# Mutational analysis of a minibinder against a yeast ferroxidase

The starting design is a 70-residue, three-helix minibinder that lays its second and third helices across the β-sheet of a ferroxidase from Saccharomycetales. All structures and binding outcomes described here are computed, and none comes from an experiment.

Target sequence: MGSMMSTRFESIASSTTGQNIPESVLNLKQDDYRRLADDTLELISTDLEDFFEDKNILDADVENSAGILTINTTKGIYVINKQPPNKQLWLSSPLSGPKRFDYLDKQWKCMRNNRKLYDILKEEVNQIFGDFQFSEEF

Starting binder sequence: MSEEVRKLLEETLEKLKKLIKELEKSGDVESKGYLLIYKQMYSMLKDKLNNNAPDEEVLARVYQVLDMIQ

Predicted complex (target, then binder):
Amino acid sequence: MGSMMSTRFESIASSTTGQNIPESVLNLKQDDYRRLADDTLELISTDLEDFFEDKNILDADVENSAGILTINTTKGIYVINKQPPNKQLWLSSPLSGPKRFDYLDKQWKCMRNNRKLYDILKEEVNQIFGDFQFSEEF
Amino acid sequence: MSEEVRKLLEETLEKLKKLIKELEKSGDVESKGYLLIYKQMYSMLKDKLNNNAPDEEVLARVYQVLDMIQ
């Protein structure tokens, strides 16, 4: 503790890239986070289920239950889960590794590289399966 | 892999192992989501160790993991 910097939570409020976190992130209420996160997981699940069915993809599956979304693919298993204490979504990608996302400017963004969860998933699903689009941005 | 990077990788794996152990004891629903992601992180880093992956590749994944668990 004595040789450590200030607490990690204080640096998180400043952003991992050194940029200030927008007021909308700082003021997001838990009830709003829960609705936004649940809506996002439901959208991803529904769009992928429809996609796998429409393309007759039999070696993949998606499940959304209890705030945990899993996508089984031949390349490995994606996990996206809610992180209510931090008001985040976490992703474990078999292709690009783990990431965490804050809700910024009406989208889930990774603070490390400003990449959107939407873009990462769209790119990687297309890399594995092709011809995929989400019904809306998130 | 250099000795310095291997040491950091092994320390990170040990930290993950302890966190996984604690989550398994909890047994609640939220712990299930954390457990899945931590186990995937552990497996990914263990593969880098087993394959003697180059420093740059190991560091990229180690820093991703440390960012997630701290």
């Amino acid at each position: 503790m004595g040789s450590m910097m200030s607490t990690r939570f204080e640096s998180i409020a400043s952003s991992t890239t050194g940029q200030n976190i927008p007021e909308s992130v700082l003021n997001l209420k838990q009830d709003d986070y829960r609705r936004l996160a649940d809506d996002t997981l439901e959208l991803i699940s529904t769009d992928l289920e429809d996609f796998f069915e429409d393309k007759n993809i039999l070696d993949a599956d998606v499940e959304n239950s209890a705030g945990i979304l899993t996508i089984n693919t031949t390349k490995g298993i994606y996990v996206i889960n809610k992180q209510p204490p931090n008001k985040q979504l976490w992703l474990s990608s078999p292709l690009s590794g783990p990431k965490r996302f804050d809700y910024l400017d009406k989208q889930w963004k990774c603070m490390r590289n400003n990449r959107k969860l939407y873009d990462i998933l769209k790119e990687e699903v297309n890399q594995i399966f092709g011809d995929f689009q989400f019904s809306e941005e998130f | 892999m250099s000795e310095e990077v291997r040491k950091l990788l092994e320390e990170t794996l040990e930290k993950l192992k302890k966190l996984i152990k604690e989550l398994e004891k909890s047994g609640d629903v939220e712990s299930k989501g954390y457990l899945l992601i931590y186990k995937q992180m552990y497996s990914m880093l263990k593969d880098k160790l087993n394959n003697n992956a180059p420093d740059e590749e190991v560091l990229a994944r180690v820093y991703q993991v440390l960012d997630m668990i701290q």

On binder helix 2, Leu36, Ile37, Tyr38, Met41 and Met44 cover a surface formed by target Val79, Trp90, Ser92 and Pro98. Binder Tyr34 hydrogen-bonds to target Gln83, and binder Gln40 to target Ser92 and the Ile77 backbone. On helix 3, Arg61, Gln64 and Met68 follow the target strand from Ser96 to Arg100, while Asp67 forms salt bridges with target Arg100 and Arg112.

Each round mutates the current lead, meaning the best binder so far, and is compared with it.

## Round 1: M44I

Should M44I be adopted, the target is predicted to be held more weakly. Binder Met44 rests against target Pro98, whereas Ile44 only grazes target Ser92, and the binder shifts position. The shorter, β-branched side chain probably lacks the reach to cover the proline ring. Met44 stays.

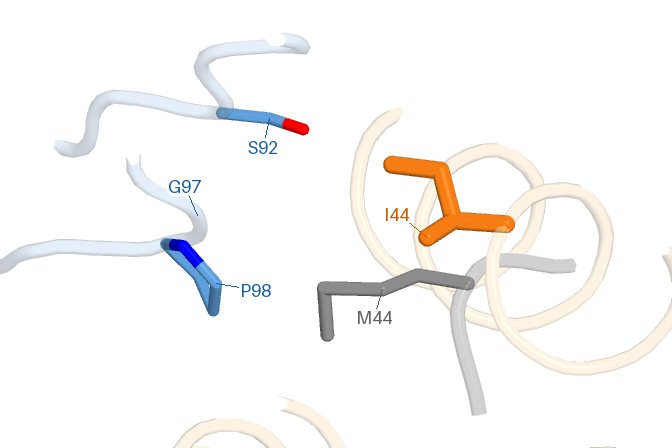
M44I beside target Ser92, Gly97 and Pro98, with the old side chain in gray, the new one in orange and target residues in blue. Dashes in these pictures mark polar contacts in a single prediction; some don't hold up in repeat predictions, and the text doesn't count them.

## Round 2: V29L+Y34F+Q64N

V29L+Y34F+Q64N amounts to a large downgrade in predicted binding. Binder position 29 remains marginal to the interface. Phe34 lies against target Gln83 and Trp90 but, lacking a hydroxyl, loses the hydrogen bond to Gln83. The shorter Asn64 still meets target Pro98 but gives up Gly97 and the bond to the Ser96 backbone, and binder Met44 leaves Pro98. Lost hydrogen bonds are a plausible cause, although no mutation is isolated. The set is dropped.

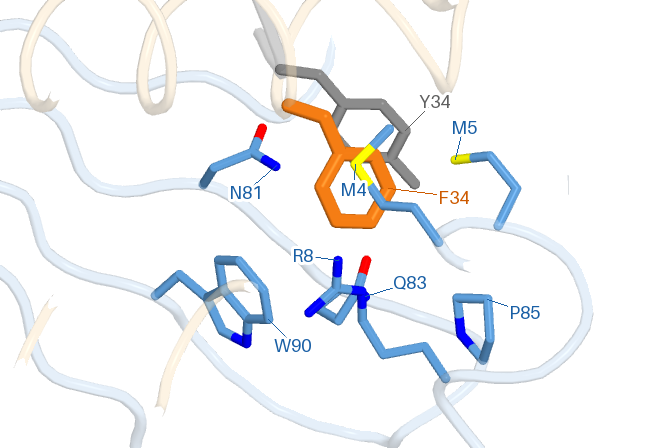
Y34F among target residues including Asn81, Gln83, Pro85 and Trp90.

## Round 3: I37V+Q40E+D67S

With I37V+Q40E+D67S in place, the binder is expected to bind far worse. It cannot be placed reliably, so its new contacts are unknown. The mutations trim a side chain lying on target Val79 and Trp90, replace a hydrogen-bonding amide near target Ile77 with an acid, and remove the charge facing target Arg100 and Arg112. Any of these could contribute, and none is kept.

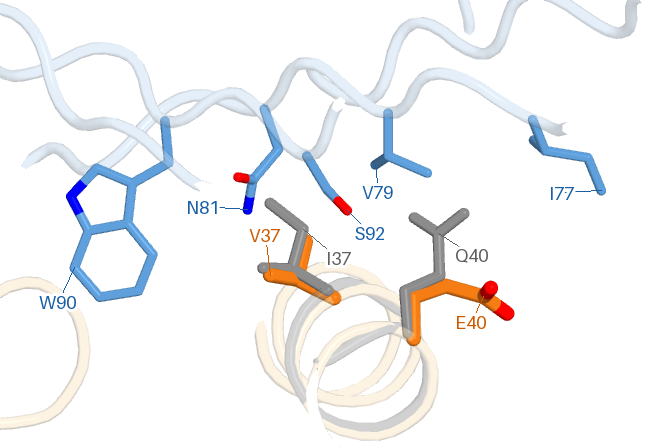
I37V and Q40E, overlaid on the earlier design's pose, near target Ile77, Val79, Trp90 and Ser92.

## Round 4: R61H+Q64A+D67Y

For R61H+Q64A+D67Y, the prediction is much looser binding, again with no dependable binding geometry. In the current lead, these binder positions engage target Ser96 through Pro98, along with Arg100 and Arg112. Replacing them together may strip helix 3 of much of its polar attachment. The current lead stands.

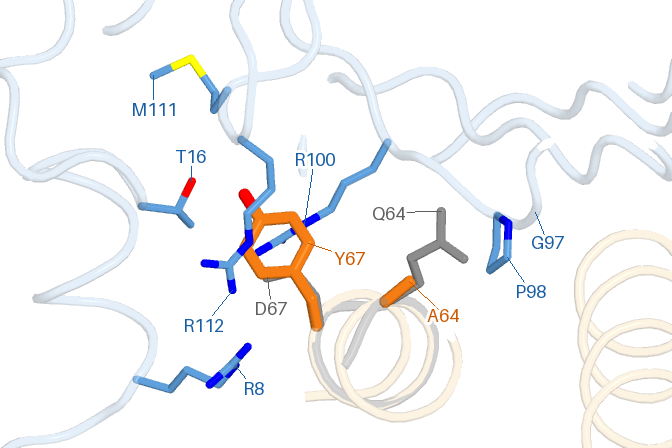
D67Y and Q64A, overlaid on the earlier design's pose, near target Gly97, Pro98, Arg100 and Arg112.

## Round 5: K32V+I37V+M68F

Adopting K32V+I37V+M68F would greatly weaken the modelled hold on the target. Binder Val32 meets target Ile68 more fully than lysine does, and Phe68 keeps the methionine's partners while making a backbone hydrogen bond to target Arg100. Val37, however, retains target Trp90 and loses Val79 and Ser92.

The binder also moves: its Tyr34 reaches target Phe9, its Met44 leaves Pro98, and its Asp67 loses the salt bridge to Arg100. The local gains seem not to offset a poorer overall fit, and the set is discarded.

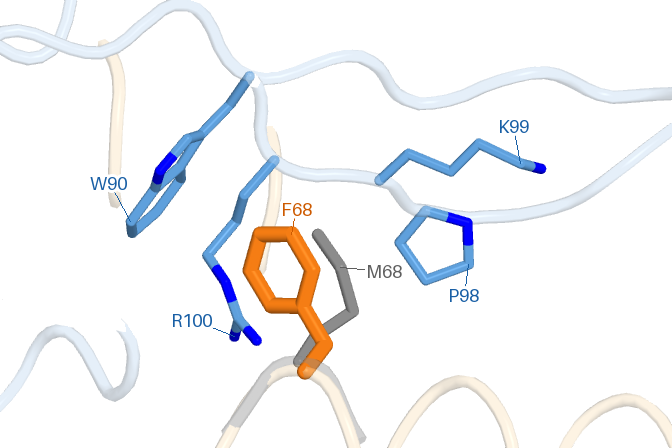
M68F, with the old binder overlaid on the new pose, beside target Trp90, Pro98, Lys99 and Arg100.

## Round 6: L36F

L36F is a downgrade to computed binding. Binder Leu36 sits against target Val79, and Phe36 extends that contact to target Ile68 and Thr70. The contacts do not explain the decline, but they show that touching more of the target need not improve a design. Leu36 is retained.

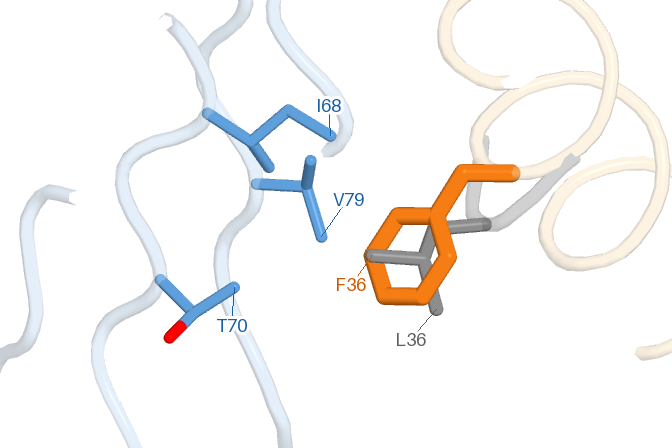
L36F beside target Ile68, Thr70 and Val79.

## Round 7: G33Q+M41T+M68Y

Carrying G33Q+M41T+M68Y, the binder is predicted to bind far worse, and its placement is uncertain. In the current lead, Gly33 lies close to target Ile68 and Asn81, Met41 covers target Pro98, and Met68 nestles against target Trp90 and Pro98 through Arg100. Added bulk at binder positions 33 and 68, or lost reach at 41, could spoil this fit. The set is not carried forward.

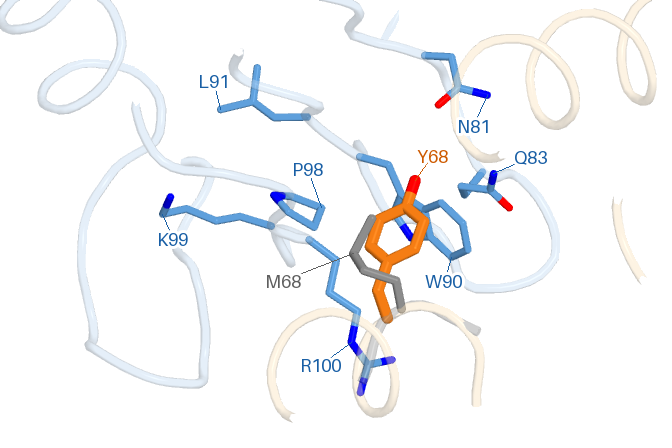
M68Y, overlaid on the earlier design's pose, near target Trp90, Pro98, Lys99 and Arg100.

## Round 8: Q70R

For Q70R, predicted binding is about the same as for the current lead. The binder's terminal Gln70 has no persistent partner, and Arg70 comes near the similarly charged target Arg100. A mobile chain end may blunt the repulsion. Gln70 stays.

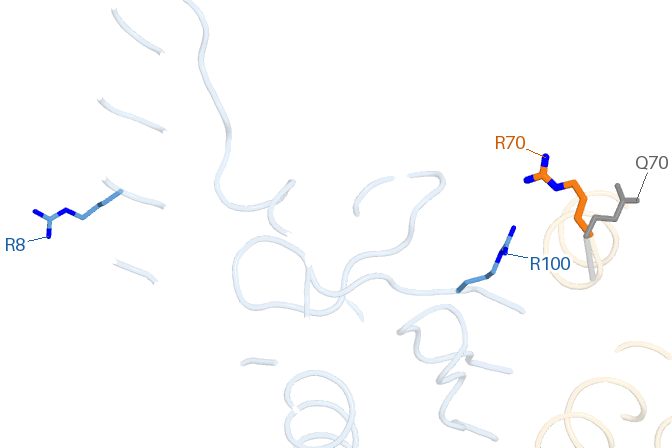
Q70R with target Arg8 and Arg100.

## Round 9: G33A

Should G33A be adopted, a weaker hold on the target is expected. Binder Gly33 only brushes target Ile68 and Asn81, while Ala33 presses its methyl group against Ile68. Alanine generally stabilizes helices better than glycine does, so the result suggests that helix 2 has little room here for a side chain. Gly33 is kept.

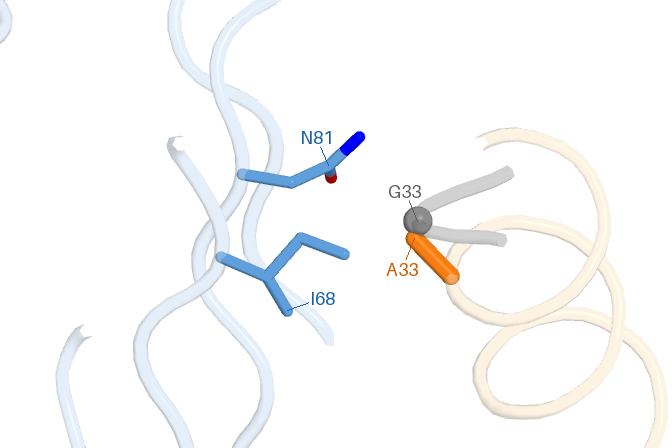
G33A beside target Ile68 and Asn81.

## Round 10: D67E

D67E can be regarded as neutral for predicted binding. The salt bridges from binder Asp67 to target Arg100 and Arg112 disappear, and Glu67 shows a backbone hydrogen bond to Arg100. Binder Arg61 and Gln64 also lose packing against target Ser96 and Gly97, respectively. Negative charge near the arginines may suffice without exact pairing. Asp67 remains.

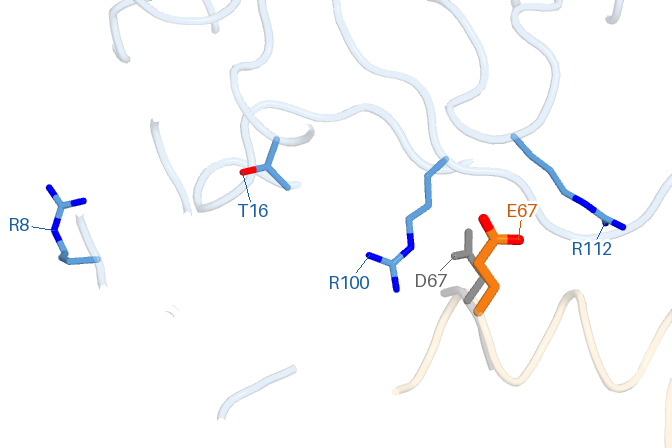
D67E with target Arg8, Thr16, Arg100 and Arg112.

## Round 11: M41I

With M41I in place, the binder is modelled to bind worse. Both side chains touch target Pro98, so the contacts offer no explanation. As at binder position 44, a flexible, unbranched chain may fit the proline better. Met41 is retained.

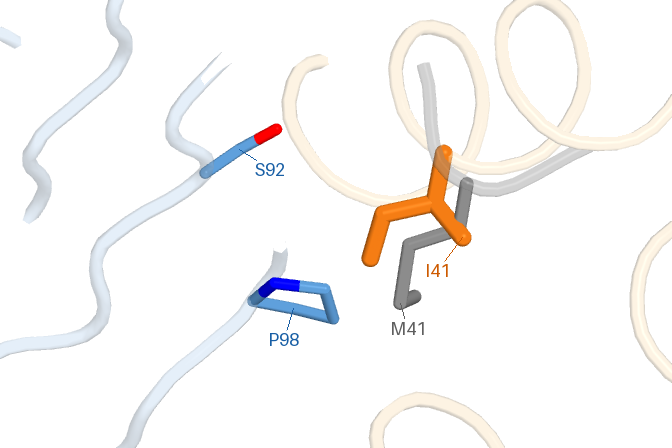
M41I beside target Ser92 and Pro98.

## Round 12: I37Q

For I37Q, the prediction is tighter binding. Binder Ile37 makes only packing contacts, with target Val79, Trp90 and Ser92. Gln37 still lies against Trp90 and adds hydrogen bonds to target Asn81 and to the backbone of Val79 and Trp90. Binder Glu30 also gains contact with target Pro85.

This seemingly hydrophobic patch thus offers polar partners. Glutamine probably suits it because its methylene groups can cover the indole ring while its amide both donates and accepts hydrogen bonds. The I37Q variant becomes the current lead.

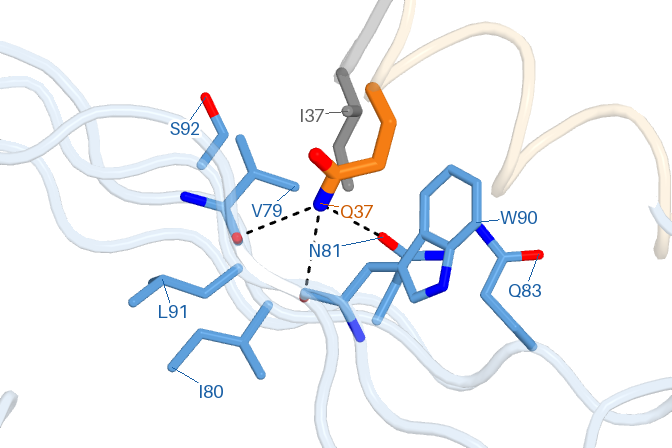
I37Q among target residues including Val79, Asn81, Trp90 and Ser92.

## Round 13: K15R+A60E+Y63D

Adopting K15R+A60E+Y63D strengthens the predicted hold on the target. None of the replaced binder residues has a stable target contact. Arg15 still has none, and Glu60 only skims target Arg8, but Asp63 meets target Ile12 and forms a salt bridge with Arg112.

Binder Glu4 and Leu8 now reach target Phe9, and binder Leu59 reaches Ile12, although a backbone hydrogen bond from binder Asp67 to target Arg100 is lost. The gain plausibly comes from extending the interface onto the target's N-terminal helix, but it cannot be assigned to one mutation. All three join I37Q in the current lead.

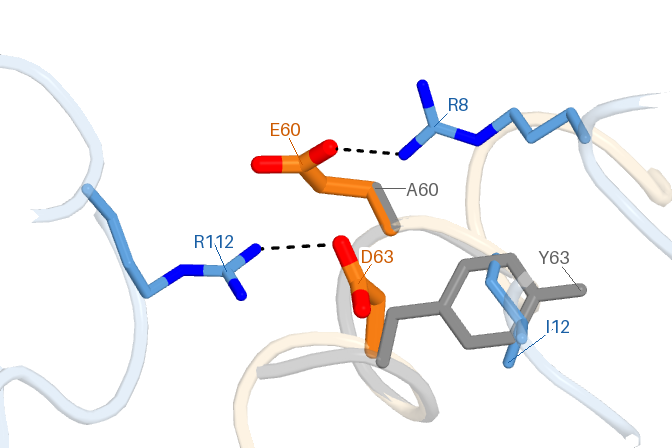
Y63D and A60E, with the old binder overlaid on the new pose, near target Arg8, Ile12 and Arg112.

## Round 14: Q70N

Q70N is a neutral mutation for computed binding. Binder Gln70 makes glancing contact with target Thr17 and Arg100, and Asn70 does likewise with target Ser15, Thr17 and Gln19. As in round 8, the terminus appears to contribute little. The current lead is unchanged.

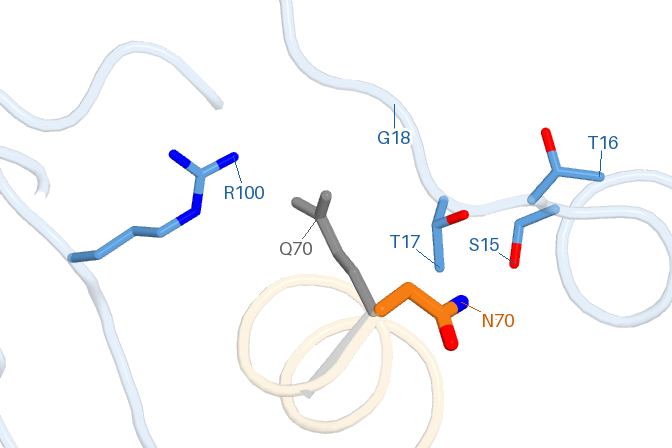
Q70N near target Ser15, Thr16, Thr17 and Arg100.

## Round 15: E4R

With E4R in place, the binder is expected to bind about equally well. Binder Arg4 preserves the contact with target Phe9 and adds Ser6, while binder Glu56 gains target Met5. Tolerance of a charge reversal suggests that the phenyl ring mainly uses the aliphatic part of either side chain. Glu4 stays.

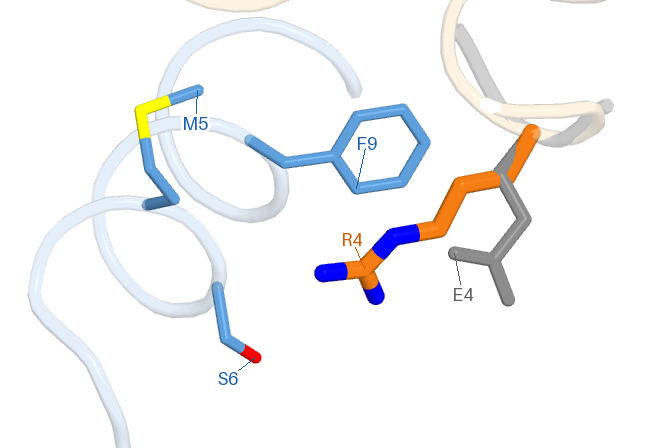
E4R beside target Met5, Ser6 and Phe9.

## Round 16: D63S

For D63S, modelled binding roughly matches that of the current lead. Binder Ser63 replaces the salt bridge to target Arg112 with a hydrogen bond and loses target Ile12. Binder Asp67 also loses its bridge to Arg112 but regains the backbone bond to Arg100, and binder Gln40 bonds to target Ser92 again. These exchanges may cancel, and a charge at position 63 appears dispensable. Asp63 is kept.

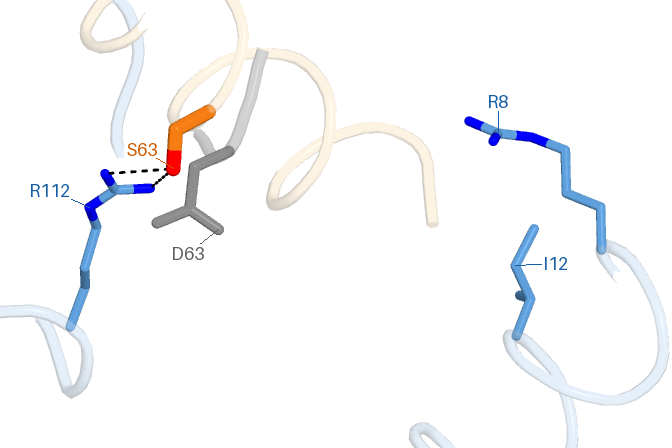
D63S with target Arg8, Ile12 and Arg112.

## Round 17: Q40H

Should Q40H be adopted, the target is predicted to be held about as tightly. Binder Gln40 hydrogen-bonds to the backbone of target Ile77 and lies against Val79 and Ser92. His40 rests on Ile77 and Val79 without that bond, so contact made by the ring may compensate. Gln40 remains.

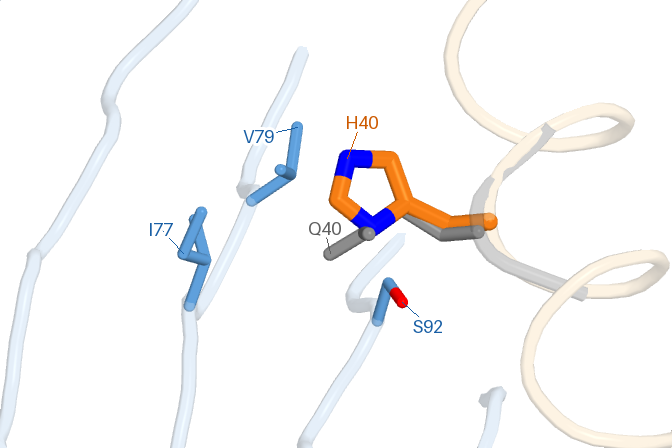
Q40H beside target Ile77, Val79 and Ser92.

## Round 18: D67T

D67T counts as a downgrade to predicted binding. Binder Thr67 still touches target Arg112 but loses the salt bridges to it and to Arg100, and a new bridge from binder Glu60 to Arg112 evidently falls short of compensating. Glutamate is tolerated without those bridges in round 10, albeit in an earlier design, so the likelier cause is the loss of negative charge at this position. Asp67 is retained.

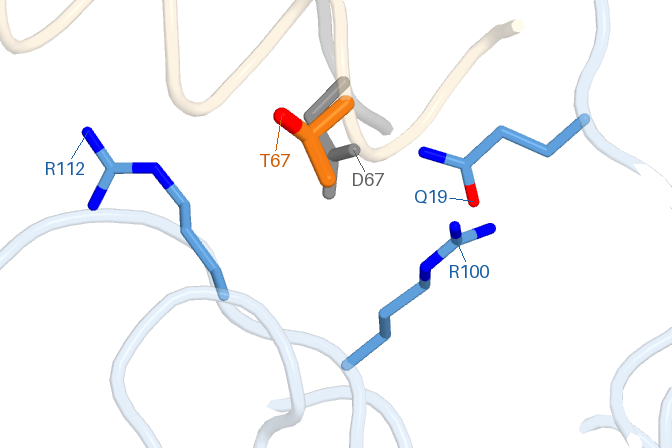
D67T with target Gln19, Arg100 and Arg112.

## Round 19: V5T+Q37I+D63Y

Carrying V5T+Q37I+D63Y, the binder is computed to bind worse. Binder Thr5 loses the valine's faint contact with target Phe9. Ile37 returns to packing against target Val79, Trp90 and Ser92 without hydrogen bonds, and Tyr63 releases target Ile12 and Arg112.

The binder changes position, with its Glu4 and Leu8 leaving target Phe9 and its Met41 leaving Trp90, while its Asp67 regains the backbone bond to target Arg100. The decline is consistent with undoing the contacts gained in rounds 12 and 13, though individual effects are unresolved. The set is dropped.

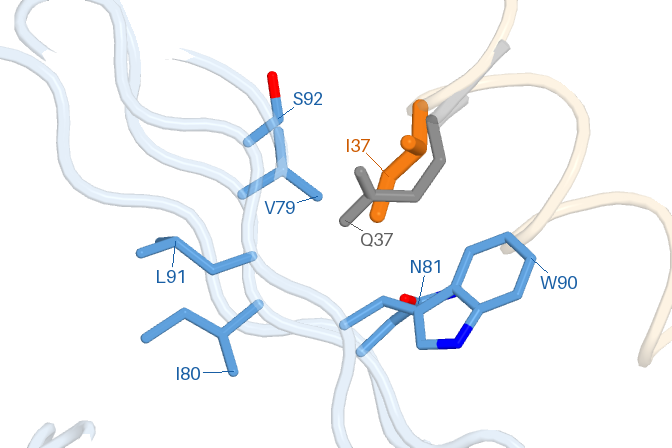
Q37I among target residues including Val79, Asn81, Trp90 and Ser92.

## Final design: K15R+I37Q+A60E+Y63D

The best design overall is the one from round 13. It is predicted to bind better than the starting design, and its interface is modelled with confidence.

Final binder sequence: MSEEVRKLLEETLERLKKLIKELEKSGDVESKGYLLQYKQMYSMLKDKLNNNAPDEEVLERVDQVLDMIQ

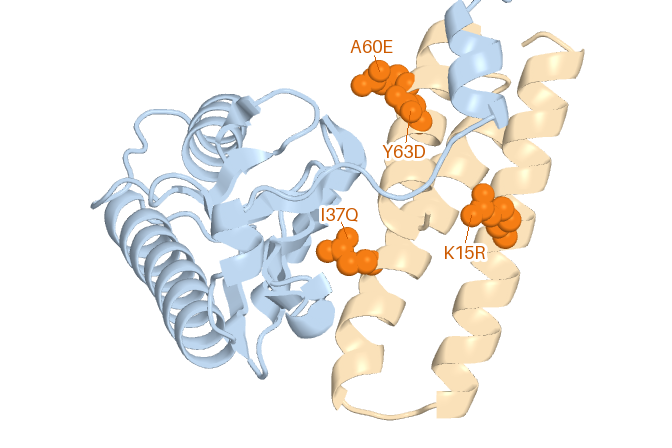
The whole final complex, with the target in pale blue, the binder in pale orange and the side chains that differ from the start as orange spheres.

## What the target wants from a binder

The predictions favor a binder that covers target Trp90 and Pro98 while hydrogen-bonding to the surrounding sheet. On binder helix 2, that means glutamine at 37 to reach target Asn81 and the nearby backbone, flexible methionines at 41 and 44, glycine at 33 and leucine at 36. Position 40 accepts glutamine or histidine. Binder Tyr34, Tyr38, Arg61, Gln64 and Met68 supply further packing and hydrogen bonds, although none is tested alone.

On helix 3, the predictions favor an acidic residue at 67, facing target Arg100 and Arg112, and a small polar residue such as aspartate or serine appears to suit 63. Contact from binder Glu4, Leu8 and Leu59 to the target helix bearing Phe9 and Ile12 accompanies better predicted binding. Binder positions 4 and 70 tolerate the substitutions tried.

The changes to avoid, on these predictions, are added bulk at 33 or 36, isoleucine at 37, 41 or 44, and loss of the charge at 67. Every round that replaces several interface residues of the starting design at once is predicted to bind far worse.